Minibinder edits against an anti-sigma factor antagonist

The starting design was a helical minibinder of 66 residues that laid its first two helices against a mostly helical face of its target, an anti-sigma factor antagonist from Candidatus Marinimicrobia.

Starting design: NFKTNYTKEEKIEVYKLFAKSDFFELGEYLKDFYSPEIIERLKVAHELYQKGNKKEALEIFLEIFQ

Target: MKFENEVLNETLIIRVKDTTFDARGVKQFKRDMFLAISESDFKNIIVNLENVRMVDSTGLGGLLFAKRQTDIRGGRCYLVNPKSRIVSLLKISKLENIFDVVDTEQAALEAIA

Predicted starting complex, target first:
């Protein structure tokens, strides 16, 4: 389980470093997010998925959890560079429109500004 | 590679993700984004799949996500 986190411009950036986003990773993902809530003000979340090749059902739940947090705060949830299997999961399940999908973290930050 | 049409295999892989999930956990998050009717139909499909009625379950998933 490996993550890099940073808060910038009311935005929490979480970079998923593992190739699989599953139950173990989601547990840490949520812990890191709750810690960031206690230490910082943010309303937007960027989840960088560029290294992720696989998301299971628990991983999908983690992404929906992040979306819930942004909805609570009136912000937006960006997914950076999700690979084709992840995008297919979202489109087939009719969830693609709840996230903003972009190619880079810079594109997400520009859309927020 | 994100055309408007998906192969049968791609769709089945997504349906299996829902069918094999801990649906009480996943369903709680999905309630924010799906209607109560869709949640109930997903639950029925999940239960059918778990009982071995996989063809019937997949037909329901197809109806929901077509």
């Amino acid at each position: 389980m490996k993550f890099e986190n940073e808060v910038l411009n009311e935005t929490l950036i979480i970079r998923v470093k593992d190739t699989t986003f599953d139950a173990r990773g989601v547990k840490q993902f949520k812990r890191d997010m709750f810690l960031a809530i206690s230490e910082s003000d943010f309303k937007n979340i960027i989840v960088n998925l560029e290294n992720v090749r696989m998301v299971d059902s628990t991983g999908l739940g983690g992404l929906l959890f992040a979306k819930r947090q942004t909805d609570i705060r009136g912000g937006r949830c960006y997914l950076v560079n999700p690979k084709s299997r992840i995008v297919s999961l979202l489109k087939i399940s009719k969830l693609e429109n709840i996230f903003d999908v972009v190619d880079t973290e810079q594109a997400a930050l520009e859309a927020i500004a | 590679n994100f055309k408007t049409n998906y192969t049968k295999e791609e769709k089945i892989e997504v349906y299996k993700l829902f069918a094999k999930s801990d649906f009480f956990e996943l369903g709680e998050y999905l309630k924010d984004f799906y209607s109560p009717e869709i949640i109930e139909r997903l639950k029925v499909a999940h239960e059918l799949y778990q009982k071995g009625n996989k063809k019937e379950a997949l037909e329901i998933f197809l109806e929901i996500f077509q």

All structures and binding changes described here were predicted by computer, and none was measured.

On the binder's first helix, Lys11, Val14, Leu17 and Phe18 covered target Asp56, Ser57, Leu89, Ile92 and Ser93. On the second, Tyr29, Leu30 and Phe33 gathered around target Leu64, while binder Asp32 paired with target Arg68. Binder loops added the rings of Phe2, Tyr6 and Tyr34. Each mutant was made from the running best, initially this design, and compared with it.

F2P+Y6F was predicted to impair binding severely. In the binder's N-terminal loop, Phe2 had rested on target Val87, whereas proline found no lasting partner. Binder Phe6 kept the tyrosine's contacts with target Ser88, Lys91 and Ile92. Farther away, binder Leu26 left target Leu60, and binder Glu28 lost its backbone hydrogen bond to target Arg68. The proline seemed the likelier cause, though it was not tested alone.

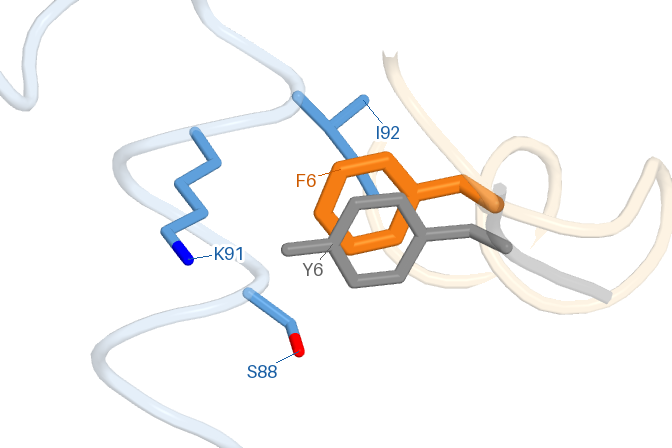
Y6F beside target Ser88, Lys91 and Ile92, with the old side chain gray, the new one orange and target residues blue. Dashes in these pictures mark polar contacts in a single prediction; the discussion ignores those that don't recur across predictions.

With Y6F+E28W+Y34V, predicted binding was greatly reduced. The binder could not be placed reliably, so its new contacts were unknown. Binder Tyr34, in the loop after the second helix, had touched target Leu95 and hydrogen-bonded to the backbone of target Ser93, a bond that a valine side chain cannot make.

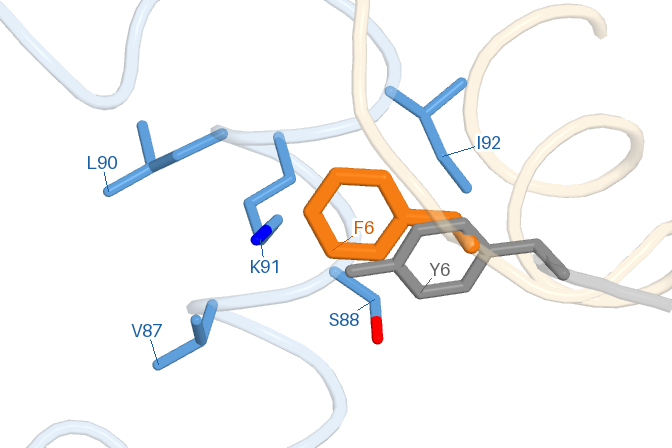
Y6F overlaid on the earlier pose, near target Ser88, Lys91 and Ile92.

Y6F+S21A+Y29L was predicted to improve binding, and this mutant became the running best. Binder Leu29 kept the tyrosine's packing against target Gly61, Leu64 and Phe65, but gave up a hydrogen bond to target Lys30 and contact with target Arg68. A compact nonpolar side chain may have suited this hydrophobic patch better. Binder Phe6 and Ala21 kept their predecessors' contacts, and the gain could not be assigned to one edit.

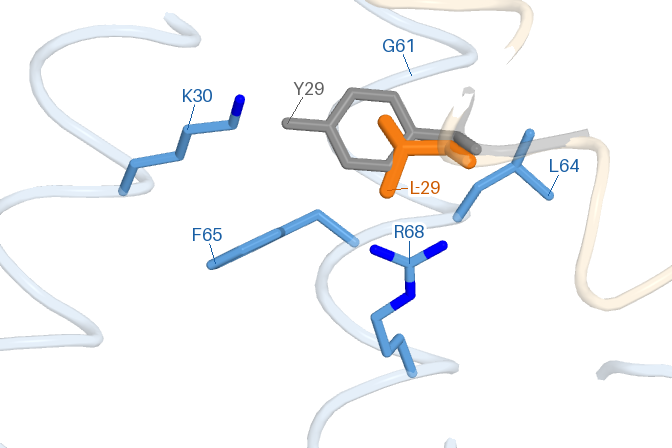
Y29L among target Lys30, Gly61, Leu64, Phe65 and Arg68.

F33Y+F65M was expected to reduce affinity sharply, and no dependable pose emerged. Binder Phe33 had lain against target Leu64, Lys67 and Ile98, and binder Phe65, on the fourth helix, against target Ser93. Either a hydroxyl in the largely nonpolar first site or the loss of a rigid ring at the second could have been costly.

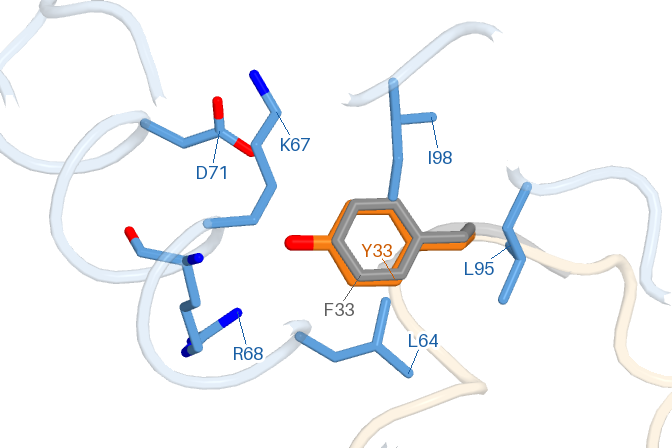
F33Y with target Leu64, Lys67, Asp71 and Ile98.

E10K+D32Y+F33Y was predicted to destabilize the complex. Binder Tyr32 leaned on target Arg68 but could not replace the aspartate's salt bridge, and the backbone bond from binder Glu28 to that arginine also disappeared. Binder Tyr33 retained the phenylalanine's partners, while binder Lys10 only grazed target Ser88 and Ile92. A looser hold on the arginine was a plausible explanation.

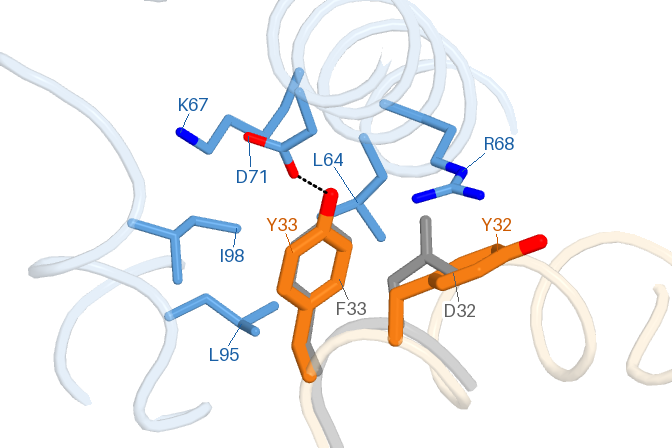
F33Y and D32Y beside target Leu64, Lys67, Arg68 and Ile98.

Predicted binding fell steeply with K3S+A21R+F33Y, which left the binder's position uncertain. Binder loop residues Lys3 and Ala21 had only brushed target Lys91 and Ser57, respectively. Arginine may have been too large at position 21, but this was also another setback involving binder Tyr33.

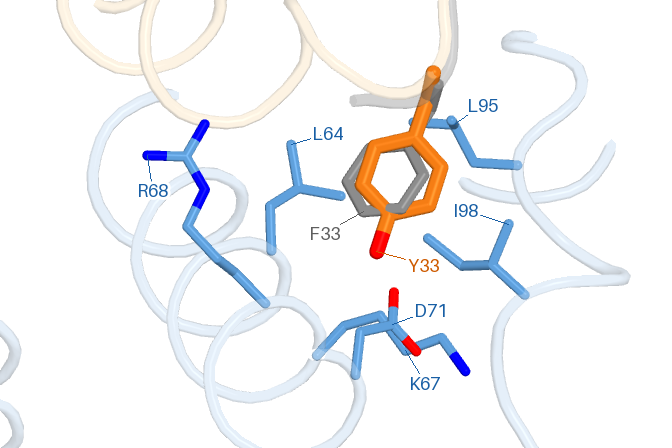
F33Y superimposed on the earlier pose, with target Leu64, Lys67 and Ile98.

E10Q+D22N was predicted to be highly damaging and gave no trustworthy arrangement of the chains. Binder Glu10 and Asp22 had made only glancing contact with target Ile92 and Ser57, respectively. Both edits replaced an acid with its neutral amide, but those faint contacts did not explain so large an effect.

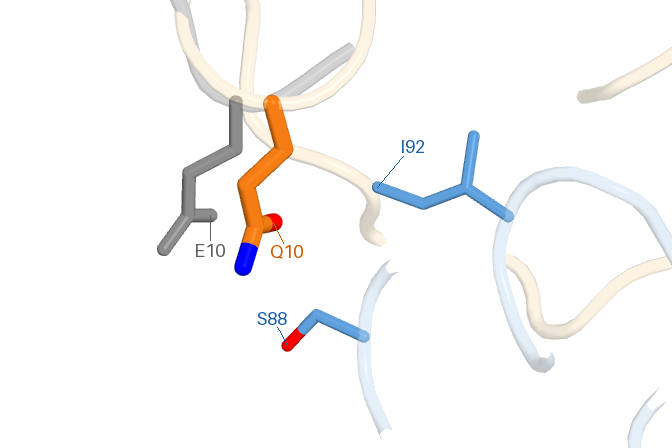
E10Q overlaid on the earlier pose, next to target Ser88 and Ile92.

N1D+A21T was expected to reduce affinity greatly. Binder Thr21 packed against target Ser57 and hydrogen-bonded to it, where alanine had hardly reached, while binder Asp1 lost the asparagine's slight contact with target Lys91. The contacts left the loss unexplained, and showed that an added hydrogen bond need not mean a better design.

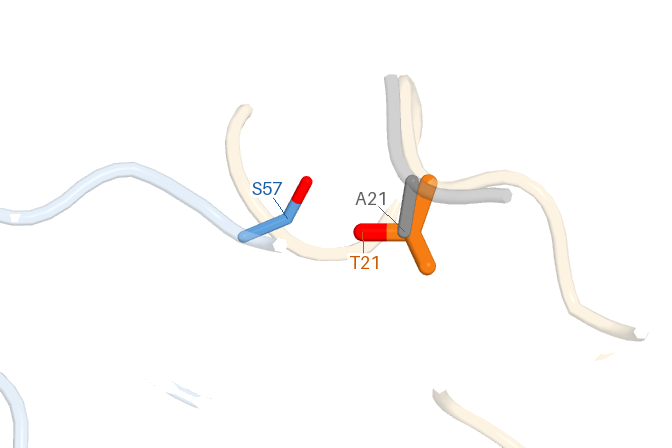
A21T beside target Ser57.

E28R+D32V+F65Y was predicted to destabilize the complex severely, with no reliable pose. The edits removed two binder acids near target Arg68, including its salt-bridge partner, and introduced a positive charge that may have repelled it. The hydroxyl added to binder Phe65, which had touched target Ser93, could also have contributed.

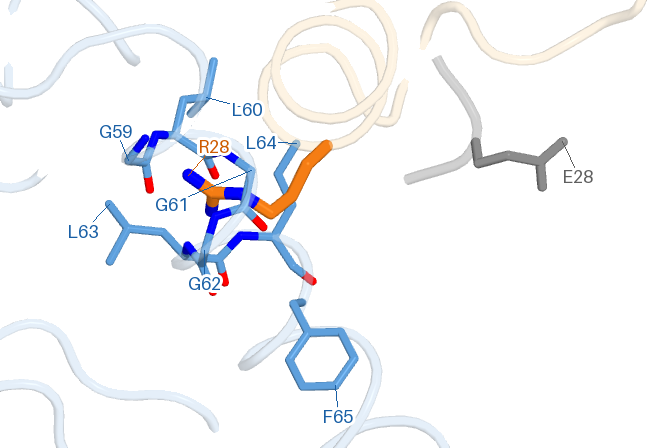
E28R placed on the earlier pose, near target Gly61, Leu64 and Phe65.

For L26N+E28H+D32E, predicted binding was much reduced. Binder Glu32 preserved the salt bridge to target Arg68, but binder His28 lost the backbone bond to it, and binder Asn26 lost the leucine's light contacts. Binder Leu30 also parted from target Leu64, and a salt bridge that the running best made between binder Glu13 and target Arg85 broke. Keeping the charge at position 32 was not enough to offset the changes.

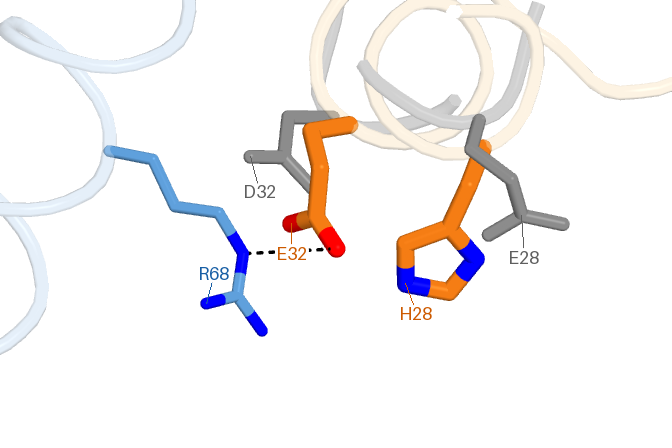
D32E and E28H around target Arg68.

K3H+A21R+L29W was predicted to impair binding heavily, and the mutant had no well-defined place on the target. Binder Leu29 had fitted against target Gly61, Leu64 and Phe65, where tryptophan's double ring may have been too bulky. The arginine at binder position 21 was again an alternative cause.

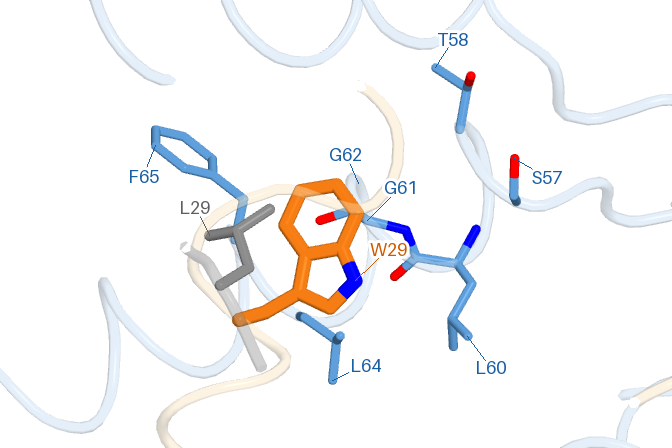
L29W overlaid on the earlier pose, against target Gly61, Leu64 and Phe65.

A large drop in affinity was expected for E13K+A21V, whose pose could not be established. Glu13, on the binder's first helix, had paired with target Arg85, so lysine probably exchanged attraction for repulsion. Valine also added a branched side chain at binder position 21, near target Ser57.

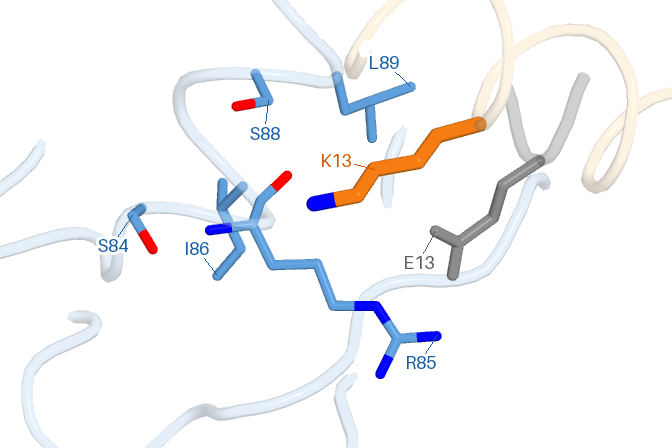
E13K superimposed on the earlier pose, near target Arg85, Ser88 and Leu89.

L17A+E28F+D32G was predicted to be very damaging and yielded no credible placement. Binder Leu17 had spanned target Asp56, Ser57 and Leu89, a surface that alanine is probably too short to cover. Glycine at binder position 32 removed the acid facing target Arg68 and may also have loosened the second helix.

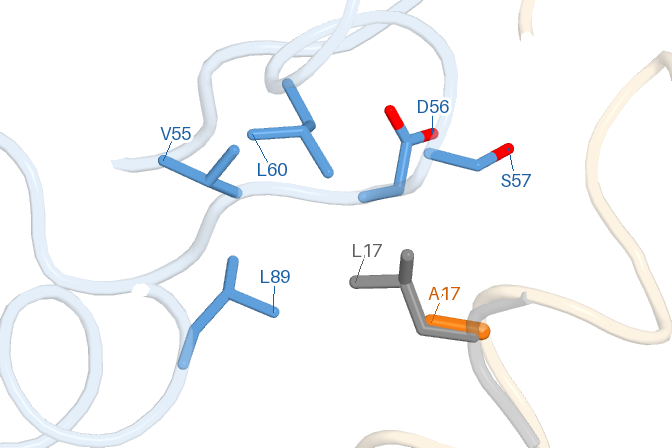
L17A placed on the earlier pose, with target Asp56, Ser57 and Leu89.

N1S+L62E was expected to enhance affinity, and both edits were carried into the running best. Binder Ser1 made a backbone hydrogen bond to target Lys91, which asparagine had scarcely touched. Position 62, on the binder's fourth helix, had no persistent target contact before or after. The new bond may have secured the N-terminus, though an indirect benefit from the glutamate remained possible.

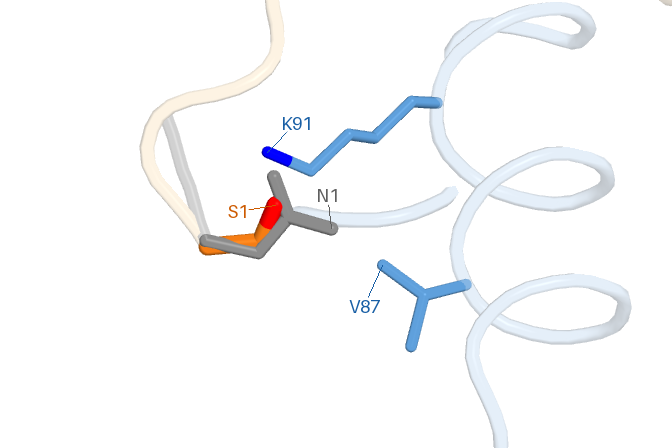
N1S beside target Val87 and Lys91.

Y34L+L58F was predicted to destabilize the complex strongly. Binder Leu34 still touched target Leu95 but lacked the hydroxyl for a hydrogen bond to the backbone of target Ser93. Binder position 58 made no regular target contact with either side chain, so the missing bond was the more direct explanation.

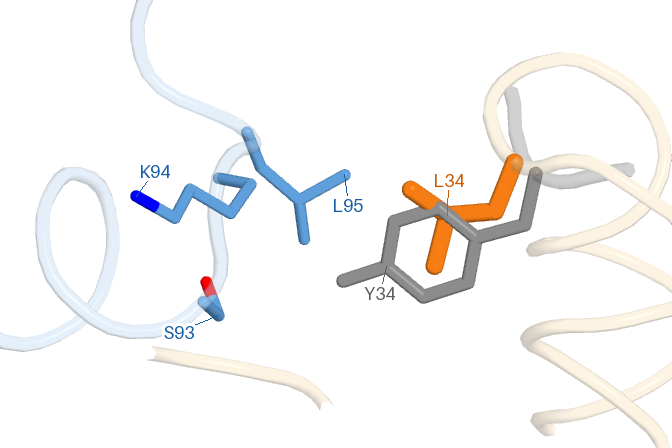
Y34L with target Ser93, Lys94 and Leu95.

With T4S+Y34L, predicted binding was sharply reduced, and the pose became uncertain. Binder Thr4 had held no lasting contact with the target, and serine was a conservative replacement. Suspicion again fell on the loss of binder Tyr34.

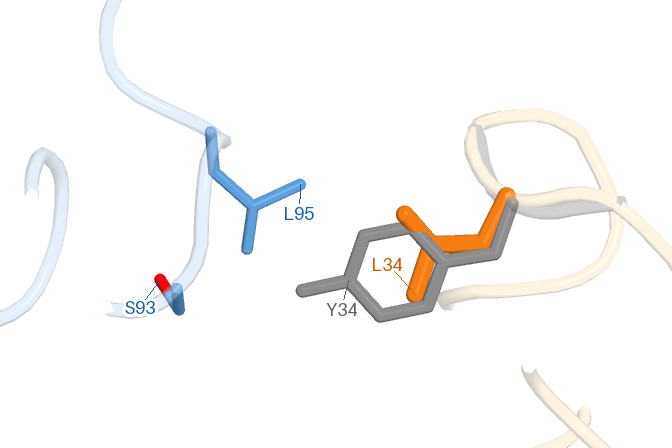
Y34L overlaid on the earlier pose, beside target Ser93 and Leu95.

N5D+Y34L was predicted to impair binding greatly. Here binder Leu34 kept neither the bond to target Ser93 nor the packing against target Leu95, while binder position 5 remained out of steady contact. The same leucine had now fared badly alongside three different edits.

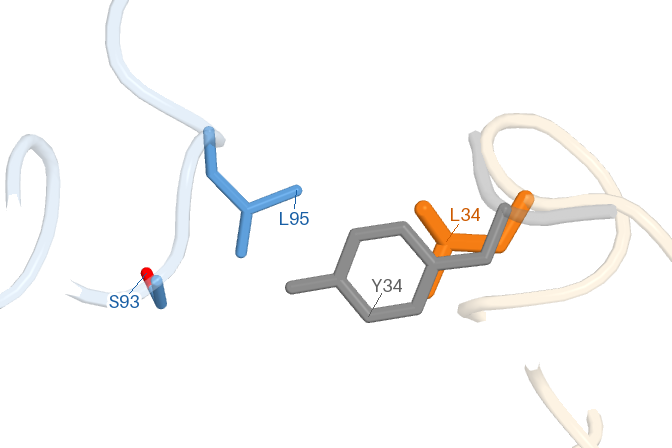
Y34L near target Ser93 and Leu95.

D32E+F33D+Y34F was expected to reduce affinity severely. Binder Glu32 made no salt bridge, Asp33 only skimmed the target, and Phe34 lay against target Lys94 without the tyrosine's hydrogen bond. The whole binder shifted, with its Glu9 replacing Glu13 at target Arg85 and its Leu17 leaving target Asp56 and Ser57. New first-helix packing against target Leu89 and Ile92 did not compensate. Putting a charge in place of binder Phe33 plausibly helped to dislodge the second helix.

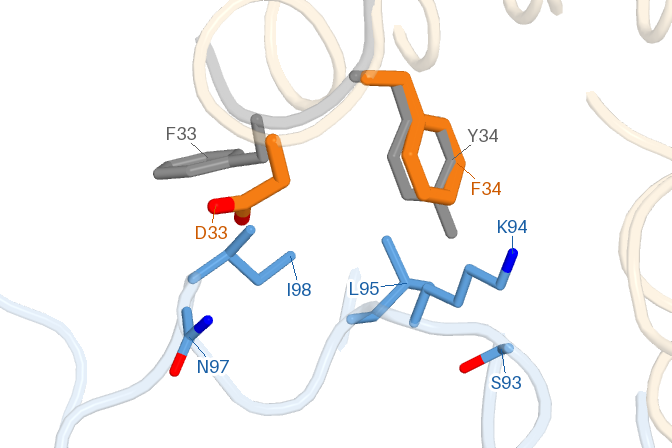
F33D and Y34F near target Ser93, Lys94 and Ile98, with the old binder laid onto the new pose.

K3L+N5D was predicted to be tolerated, with binding about unchanged, and the running best was kept. Binder Leu3 lost the lysine's marginal contact with target Lys91, and binder Asp5, like the asparagine, had no regular partner. The apparent harmlessness of N5D here strengthened the case that Y34L had caused the loss when the two were paired.

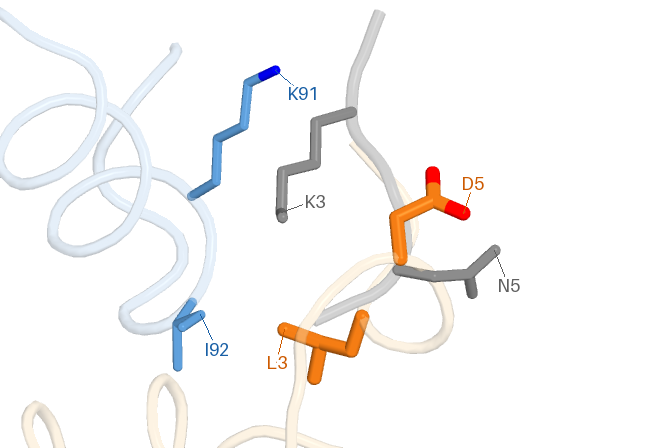
K3L and N5D near target Lys91 and Ile92, with the old binder laid onto the new pose.

The best design overall carried N1S+Y6F+S21A+Y29L+L62E. It was predicted to bind better than the starting design, and its interface was modelled with confidence.

Final design: SFKTNFTKEEKIEVYKLFAKADFFELGELLKDFYSPEIIERLKVAHELYQKGNKKEALEIFEEIFQ

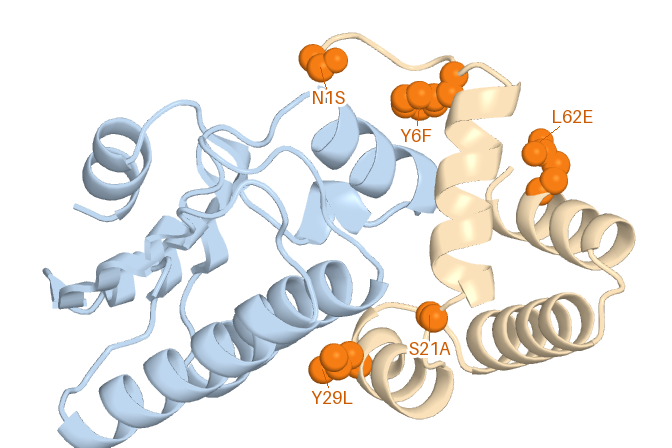
The whole final complex, with the target pale blue, the binder pale orange and side chains that differ from the start as orange spheres.

Against this target, the predictions favored nonpolar cover for two neighboring patches. Binder Phe6, Val14, Leu17 and Phe18 served the patch around target Leu89, Ile92 and Ser93, supported by binder Phe65. Binder Leu29, Leu30 and Phe33 served the one around target Leu64. The preferred polar contacts came from acids at binder positions 13 and 32, facing target Arg85 and Arg68, and from backbone hydrogen bonds at binder positions 1 and 28. The best-supported single preference was tyrosine at binder position 34, which both packed against target Leu95 and bonded to the backbone of target Ser93.

The predictions disfavored mutants that replaced that tyrosine, removed either acid, shortened binder Leu17, put tryptophan at position 29, made position 33 more polar or enlarged Ala21 to threonine, valine or arginine. Binder positions 3 and 5 appeared more permissive. Because every mutant combined edits, these preferences remained inferences about the individual positions.